# Residue changes in a nanobody against a winged helix-turn-helix domain

The target is a winged helix-turn-helix domain-containing protein from Comamonadaceae.

Target sequence, numbered sequentially: MIAPMQHSVSFLDALGHGMADKRIDILRQIGQGGSISQAARAVGVSYKAAWQALDTLTNLAGAPLVERVVGGVGGGGARLTPAGRQLLEAADAMRQM

Starting nanobody, also numbered sequentially: EVQLQASGGGFVQPGGSLRLSCAASGYTDDDYAMGWFRQAPGKEREFVSAISNGPDEFTYYADSVKGRFTISRDNSKNTVYLQMNSLRAEDTATYYCAPVMPAGGGTFYAVAGYWGQGTQVTVSS

This is the structural model for those sequences.
Amino acid sequence: MIAPMQHSVSFLDALGHGMADKRIDILRQIGQGGSISQAARAVGVSYKAAWQALDTLTNLAGAPLVERVVGGVGGGGARLTPAGRQLLEAADAMRQM
Amino acid sequence: EVQLQASGGGFVQPGGSLRLSCAASGYTDDDYAMGWFRQAPGKEREFVSAISNGPDEFTYYADSVKGRFTISRDNSKNTVYLQMNSLRAEDTATYYCAPVMPAGGGTFYAVAGYWGQGTQVTVSS
């Protein structure tokens, strides 16, 4: 491991590309499909890992990122909160830099 | 529509044990965890414990109950249990169950609209 390189050049990369890439992908898939379990399968991680990713992202954001949609024929599902959408927008902006 | 009904409360002496049950009805979605919350008179409702809904079981506990409370589930009965041991006076509260989502830092918030009447736990000499 090269800590100085990660400190000076890849600090933002580590936050935005390493483990955060899969976490952001999970959140994006939840927003598109409304299902945490489907998002886990789409990204190729376990259900527990998807929940842990959501907990980690929520902690970093300081606000709920996913809310429960109530009602409808199938009962409900998950969707992004405004904070969840903003986090995805910020993550996409970082990738453009 | 999901209905989660808590039961099993009662009166118990300090150091005693109770087992709470939370029966789910009207829903089969596995996109949330099931959680326990409690509210003492004059205080805000607080998180107690959560257990995942789905094939991979994992559990969470508030620091104040770790080592004393155990959450479990019986998939065949669609029921979640909270085994409470070594009860203390400060555990006195109305206990509620609800589906939950992560609040960050290993805590959870209840999905709105799923609160029931709860079940009273009273710990007193």

All structures here are computed models, and whether each change helps or hurts binding is likewise a computed prediction that no experiment has tested.

## A103G

The first change to the template, meaning the best design so far, replaces A103 in CDR3 with glycine. The variant's affinity for the target is estimated to be higher than that of the template. A103 sits at the edge of the interface, making only slight contact with T58 of the target; G103 touches D55 and T58 just as lightly. These contacts do not explain the gain. Glycine gives a backbone more freedom, which may help the loop settle. G103 is carried forward.

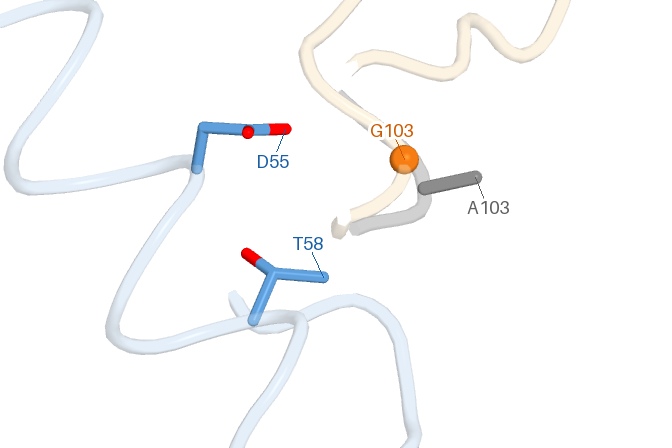
Close-up of A103G, with the old side chain in gray, the new one in orange, and target residues D55 and T58 in blue. Each close-up shows one of several predicted models, with close polar atoms joined by dashes; the text follows the consensus of the predictions, so the two can differ.

## Y109R

Further along CDR3, Y109 becomes arginine. The change is expected to strengthen the complex with the target. Y109 lies against the target's P64, and its side chain hydrogen-bonds to the backbone of V66. R109 keeps both contacts, so a long, polar side chain can evidently replace the aromatic ring here. The one recorded addition is elsewhere: the binder's M101 now also rests against R68 of the target. The direct contacts therefore leave the improvement largely unexplained. R109 joins the template.

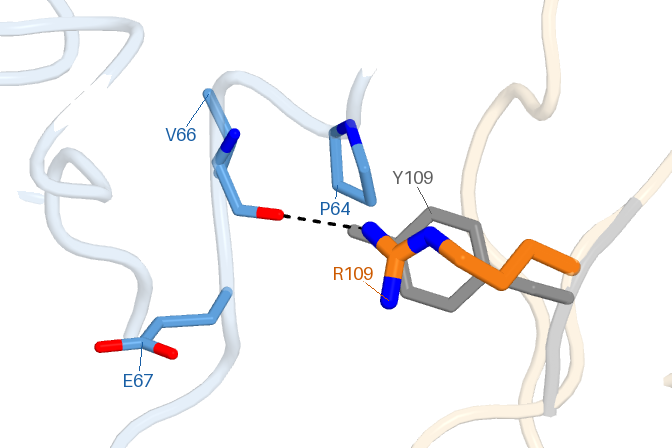
Close-up of Y109R with target residues P64, V66 and E67.

## P102V/T107N

Two CDR3 residues change together: P102 to valine and T107 to asparagine. The predicted effect of the pair on binding is unfavorable. P102 is in the middle of the contact surface, against W51, L54 and D55 of the target, and V102 still meets all three. T107 only grazes D55, as does N107. With the contacts unchanged, the cause may lie in the loop itself, since valine lacks proline's rigidity. The two changes are not separated, however, so neither can be blamed. The template keeps P102 and T107.

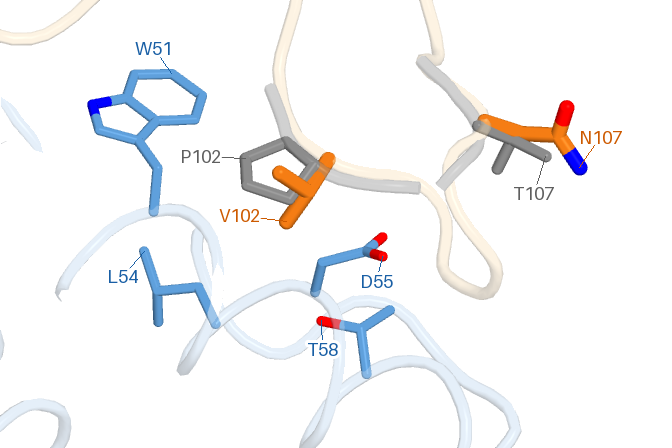
Close-up of P102V/T107N with target residues W51, L54, D55 and T58.

## V111T

At V111, near the end of CDR3, threonine replaces valine. In the V111T variant, target binding is predicted to be preserved. V111 lies against R68 of the target, while T111 makes only marginal contact with it. Threonine is similar in size to valine but more polar. That so little changes when the contact thins suggests that V111 contributes modestly. The template retains V111.

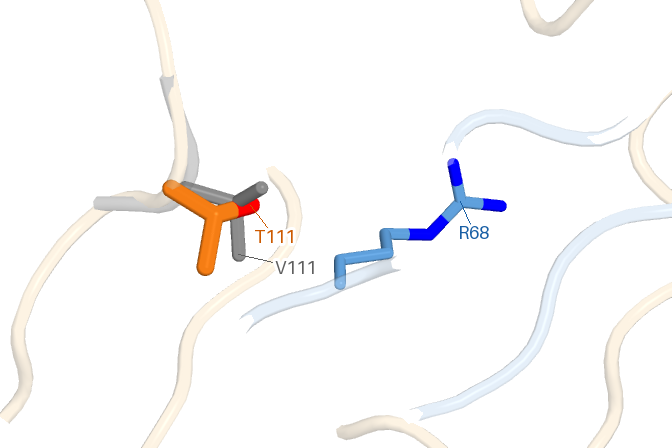
Close-up of V111T with target residue R68.

## A33L/D56E

This variant combines A33L in CDR1 with D56E in CDR2. Relative to the template, the pair is predicted to raise affinity for the target. A33 already touches the target's W51, and L33 offers the same aromatic surface a larger hydrophobic side chain. D56 rests against Y47 and hydrogen-bonds through its side chain to the backbone of Y47 and K48. E56 keeps the bond to K48's backbone and lies against both residues, placing its negative charge near a lysine.

Elsewhere, the binder's E1 gains a salt bridge with R68 and contact with V70, although D31 loses a hydrogen bond to S37. Added hydrophobic surface and a well-placed charge are both plausible reasons for the gain, but the pair was not split. L33 and E56 are both carried forward.

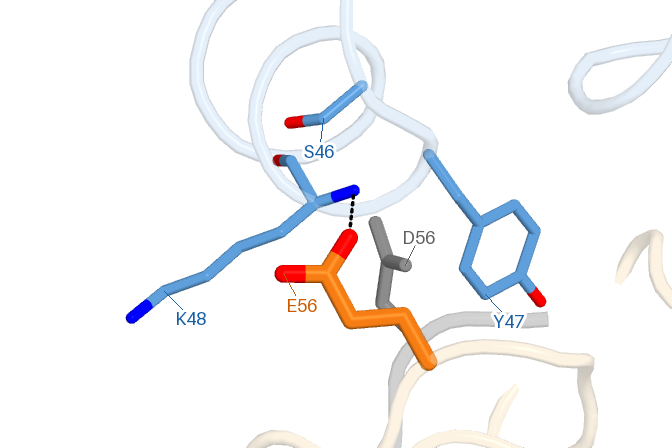
Close-up of D56E with target residues S46, Y47 and K48.

## F58V

In CDR2, F58 is replaced by valine. When its binding to the target is assessed, the variant is predicted to bind less strongly than the template. The ring of F58 spans Y47, K48 and W51 of the target, whereas V58 reaches only K48. New contacts to Y47 from S52, G54 and E56 do not appear to compensate. The likely reason is size: valine is too small to cover both aromatic neighbors. F58 stays.

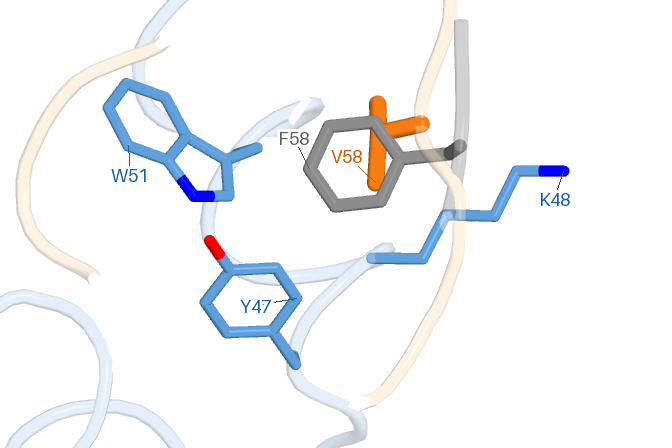
Close-up of F58V with target residues Y47, K48 and W51.

## M34V/A112Y

M34 in CDR1 becomes valine, and A112 in CDR3 becomes tyrosine. The affinity of this double variant is estimated to be close to that of the template. None of the four side chains, old or new, makes a steady contact with the target. Some neighboring contacts shift: M101 loses E67 and R68, and F108 loses W51, while P102 regains D55 and Y27 hydrogen-bonds to the backbone of G75. These exchanges may roughly cancel. The template is unchanged.

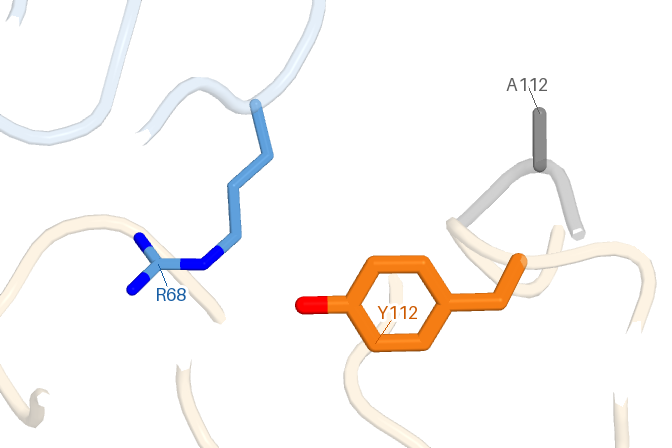
Close-up of A112Y with target residue R68.

## F58Y

F58 is changed again, this time to tyrosine, which keeps the ring and adds a hydroxyl. The change is expected to weaken the complex with the target. Y58 retains contact with K48 but loses Y47 and W51, the same two losses seen with valine. The binder's E1 also loses its salt bridge with R68. An inference that fits both variants is that this site needs a side chain both large and nonpolar. F58 remains.

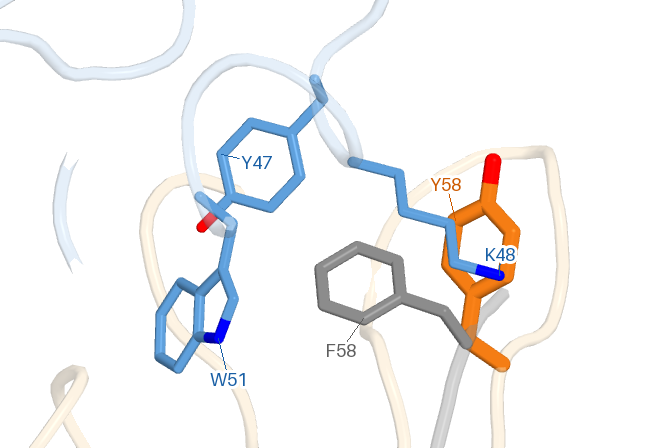
Close-up of F58Y with target residues Y47, K48 and W51.

## R109I/V111I

Two CDR3 positions become isoleucine together, R109 and V111. The predicted effect on binding is null. I109 still lies against P64 but can no longer hydrogen-bond to the backbone of V66, because its side chain is purely hydrocarbon. I111 keeps V111's contact with R68. P102 gains D55 and T58, which may offset the lost bond. The template keeps R109 and V111.

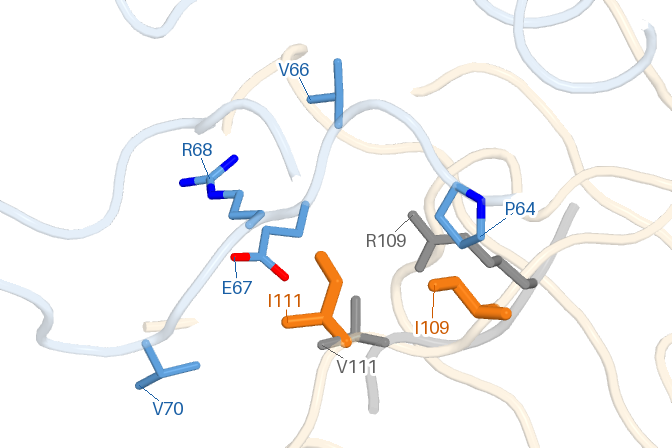
Close-up of R109I/V111I with target residues P64, V66, E67, R68 and V70.

## L33I/N53S

Here L33 becomes isoleucine and N53, in CDR2, becomes serine. In the L33I/N53S variant, target binding is predicted to be diminished. I33 still rests against W51. N53 has only a slight contact with Y47, and S53 has none that is steady. The clearer losses are at a distance: E1's salt bridge with R68 and D30's contact with Y47. The direct contacts do not show which change is responsible. Both original residues stay.

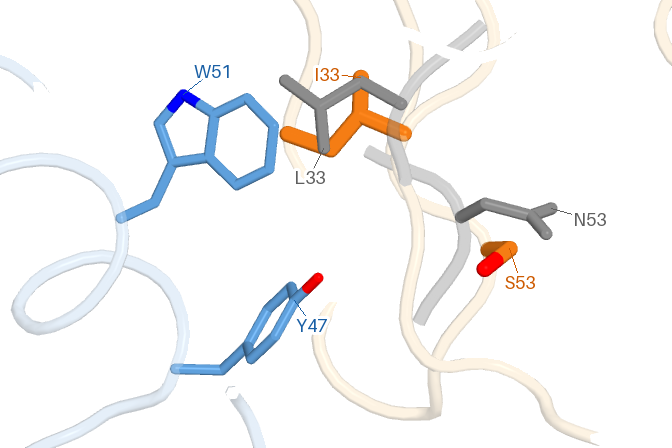
Close-up of L33I/N53S with target residues Y47 and W51.

## D29Y/L33M

Two CDR1 residues change: D29 to tyrosine and L33 to methionine. Compared with the template, the pair is predicted to lower affinity for the target. D29 forms a salt bridge with R68, and Y29, which has no charge, makes no steady contact. M33 still covers W51. The salt bridge from E1 to R68 disappears as well, leaving that arginine without either acidic partner. This loss of charge pairing is the likeliest reason, though a contribution from L33M cannot be excluded. D29 and L33 are retained.

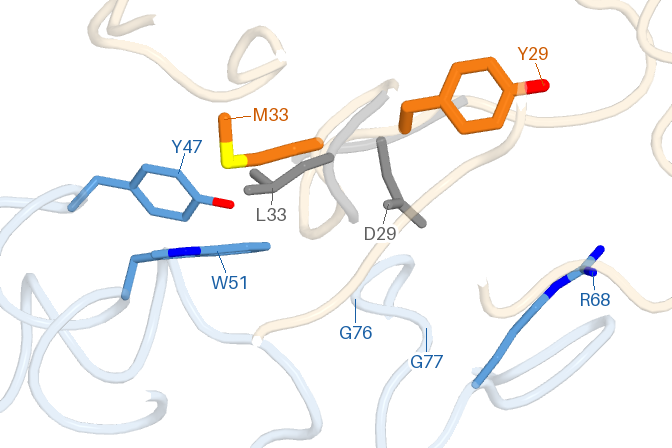
Close-up of D29Y/L33M with target residues Y47, W51, R68, G76 and G77.

## N53R

N53 alone is changed to arginine. The variant is predicted to bind the target less strongly than the template does. N53 makes only slight contact with Y47, and the much longer, positively charged R53 finds no steady partner. Meanwhile E1 loses R68 and V70, and D30 no longer rests against Y47. A bulky charge without a partner may disturb its surroundings. N53 stays.

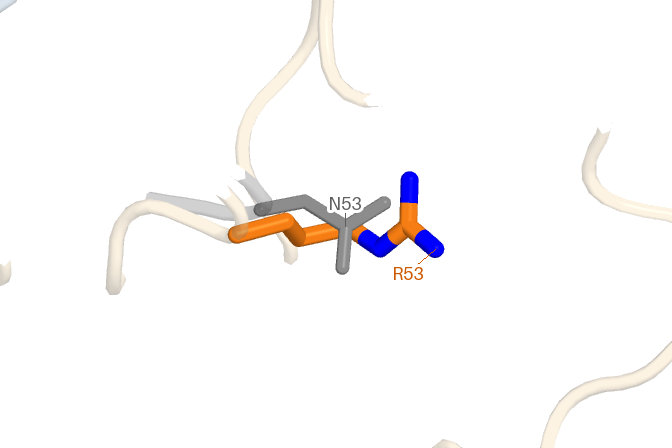
Close-up of N53R, with no target residue close enough to be drawn.

## D31E/P55L

D31 in CDR1 is lengthened to glutamate, and P55 in CDR2 becomes leucine. The affinity of the variant is estimated to be lower than that of the template. The side chain of D31 hydrogen-bonds to S35 and to the backbone of I36, S37 and G77. E31 keeps most of this network and adds the side chain of S37, but loses G77. L55 gives up P55's contact with Y47, and E1 again loses its salt bridge with R68. The extra length of glutamate may suit this site less well, but the two changes are not separated. D31 and P55 remain.

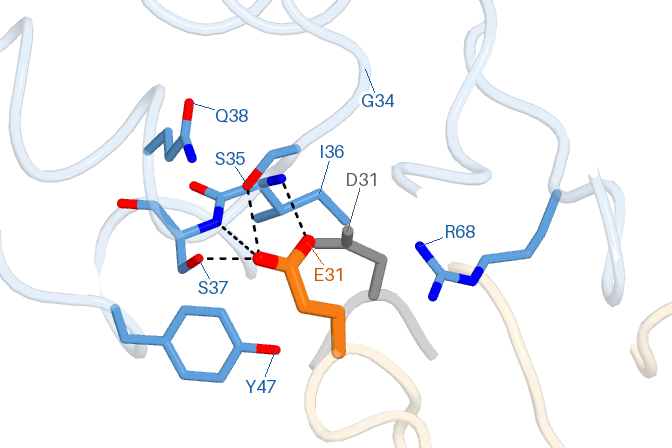
Close-up of D31E with target residues G34, S35, I36, S37, Q38, Y47 and R68.

## D31L/R109W

D31 becomes leucine while R109 becomes tryptophan. Together they are expected to weaken the complex with the target by a large margin. L31 rests against I36, V66 and A78, but a hydrocarbon side chain cannot replace any of D31's hydrogen bonds. W109 covers T58, A63 and P64 but loses the bond to V66's backbone. The loss of the D31 network is a plausible main cause, although the pair leaves this unproven. The template is unchanged.

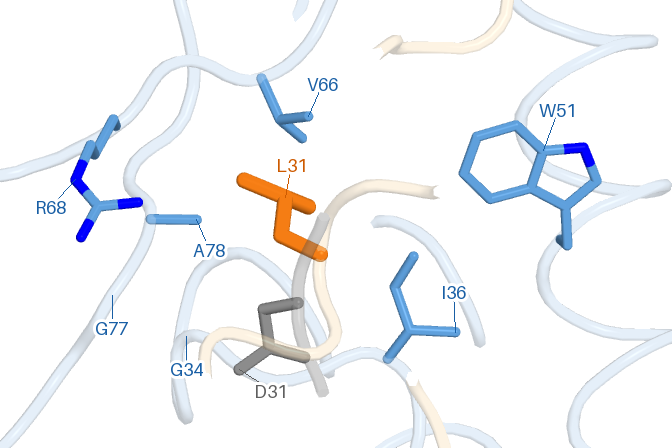
Close-up of D31L with target residues G34, I36, W51, V66, R68, G77 and A78.

## M34V

M34V is now made by itself. Its predicted effect on binding is null. Neither M34 nor V34 has a steady contact with the target, and the only recorded difference is that E1 also rests against R68. Exchanging one nonpolar side chain for another away from the interface would be expected to matter little. M34 is kept.

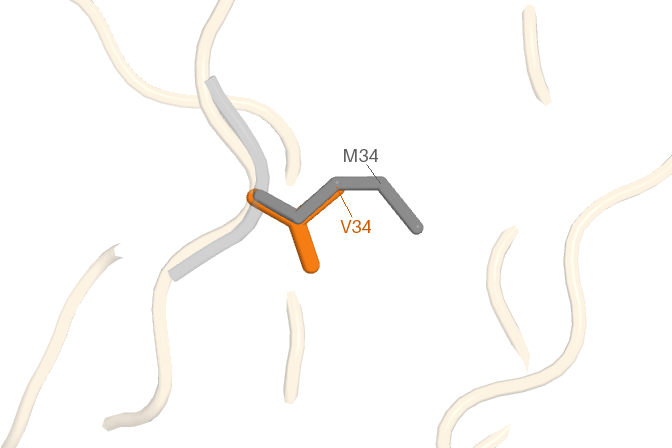
Close-up of M34V, with no target residue close enough to be drawn.

## Y32F

In CDR1, Y32 becomes phenylalanine, losing only its hydroxyl. In the Y32F variant, target binding is predicted to be diminished. F32 lies against R68 as Y32 does, and Y32's hydroxyl has no recorded bond to the target. What disappears is E1's salt bridge with R68 and its contact with V70. The polar hydroxyl may help to maintain this region, but the contacts do not show how. Y32 stays.

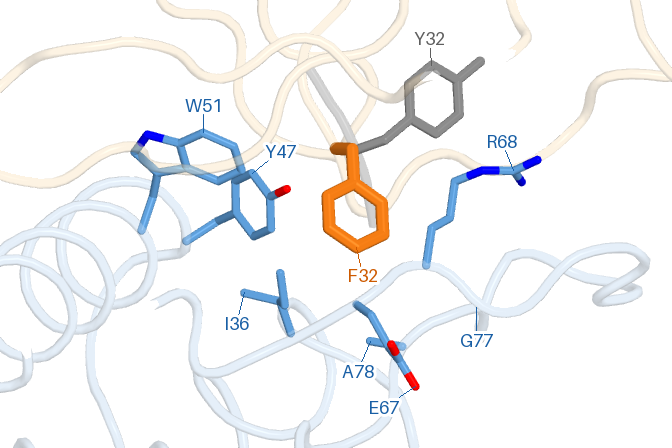
Close-up of Y32F with target residues I36, Y47, W51, E67, R68, G77 and A78.

## The final design

The best design carries A33L, D56E, A103G and Y109R, and its predicted binding is far better than that of the starting nanobody. Confidence in the modelled interface is moderate.

Final nanobody: EVQLQASGGGFVQPGGSLRLSCAASGYTDDDYLMGWFRQAPGKEREFVSAISNGPEEFTYYADSVKGRFTISRDNSKNTVYLQMNSLRAEDTATYYCAPVMPGGGGTFRAVAGYWGQGTQVTVSS

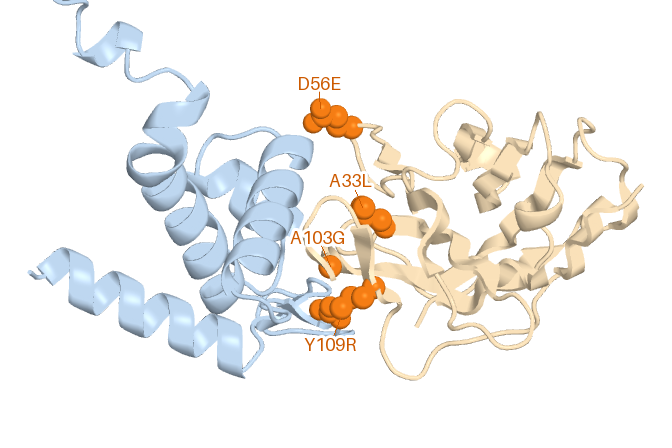
The whole final complex, with the target in pale blue, the binder in pale orange, and the side chains that differ from the start as orange spheres.

## What this target wants from a binder

The predictions favor a nonpolar surface over the target's W51, built from L33, F58, M101, P102 and F108. F58 is the best-tested of these: it should stay phenylalanine, since both a smaller and a more polar replacement are predicted to weaken binding. A larger hydrophobic residue at 33 is supported only in combination with D56E.

Around R68, the predictions favor acidic residues at 1 and 29, with tyrosine at 32. Whenever a later variant loses the E1 salt bridge, its predicted binding falls, though this is a correlation and not proof of cause. Next to S35, I36 and S37, a short acidic side chain at 31 is favored; glutamate and, more severely, leucine appear in weakened variants, each alongside another change. Glutamate at 56 suits the stretch around Y47 and K48, with the same caveat as L33.

Position 53 is best left as asparagine, and arginine there should be avoided. Positions 34 and 111 look tolerant of the substitutions tried. At 109, arginine is favored over tyrosine, yet isoleucine costs little when paired with V111I, so its charge should not be assumed essential. Glycine at 103 is favored for reasons the contacts do not reveal.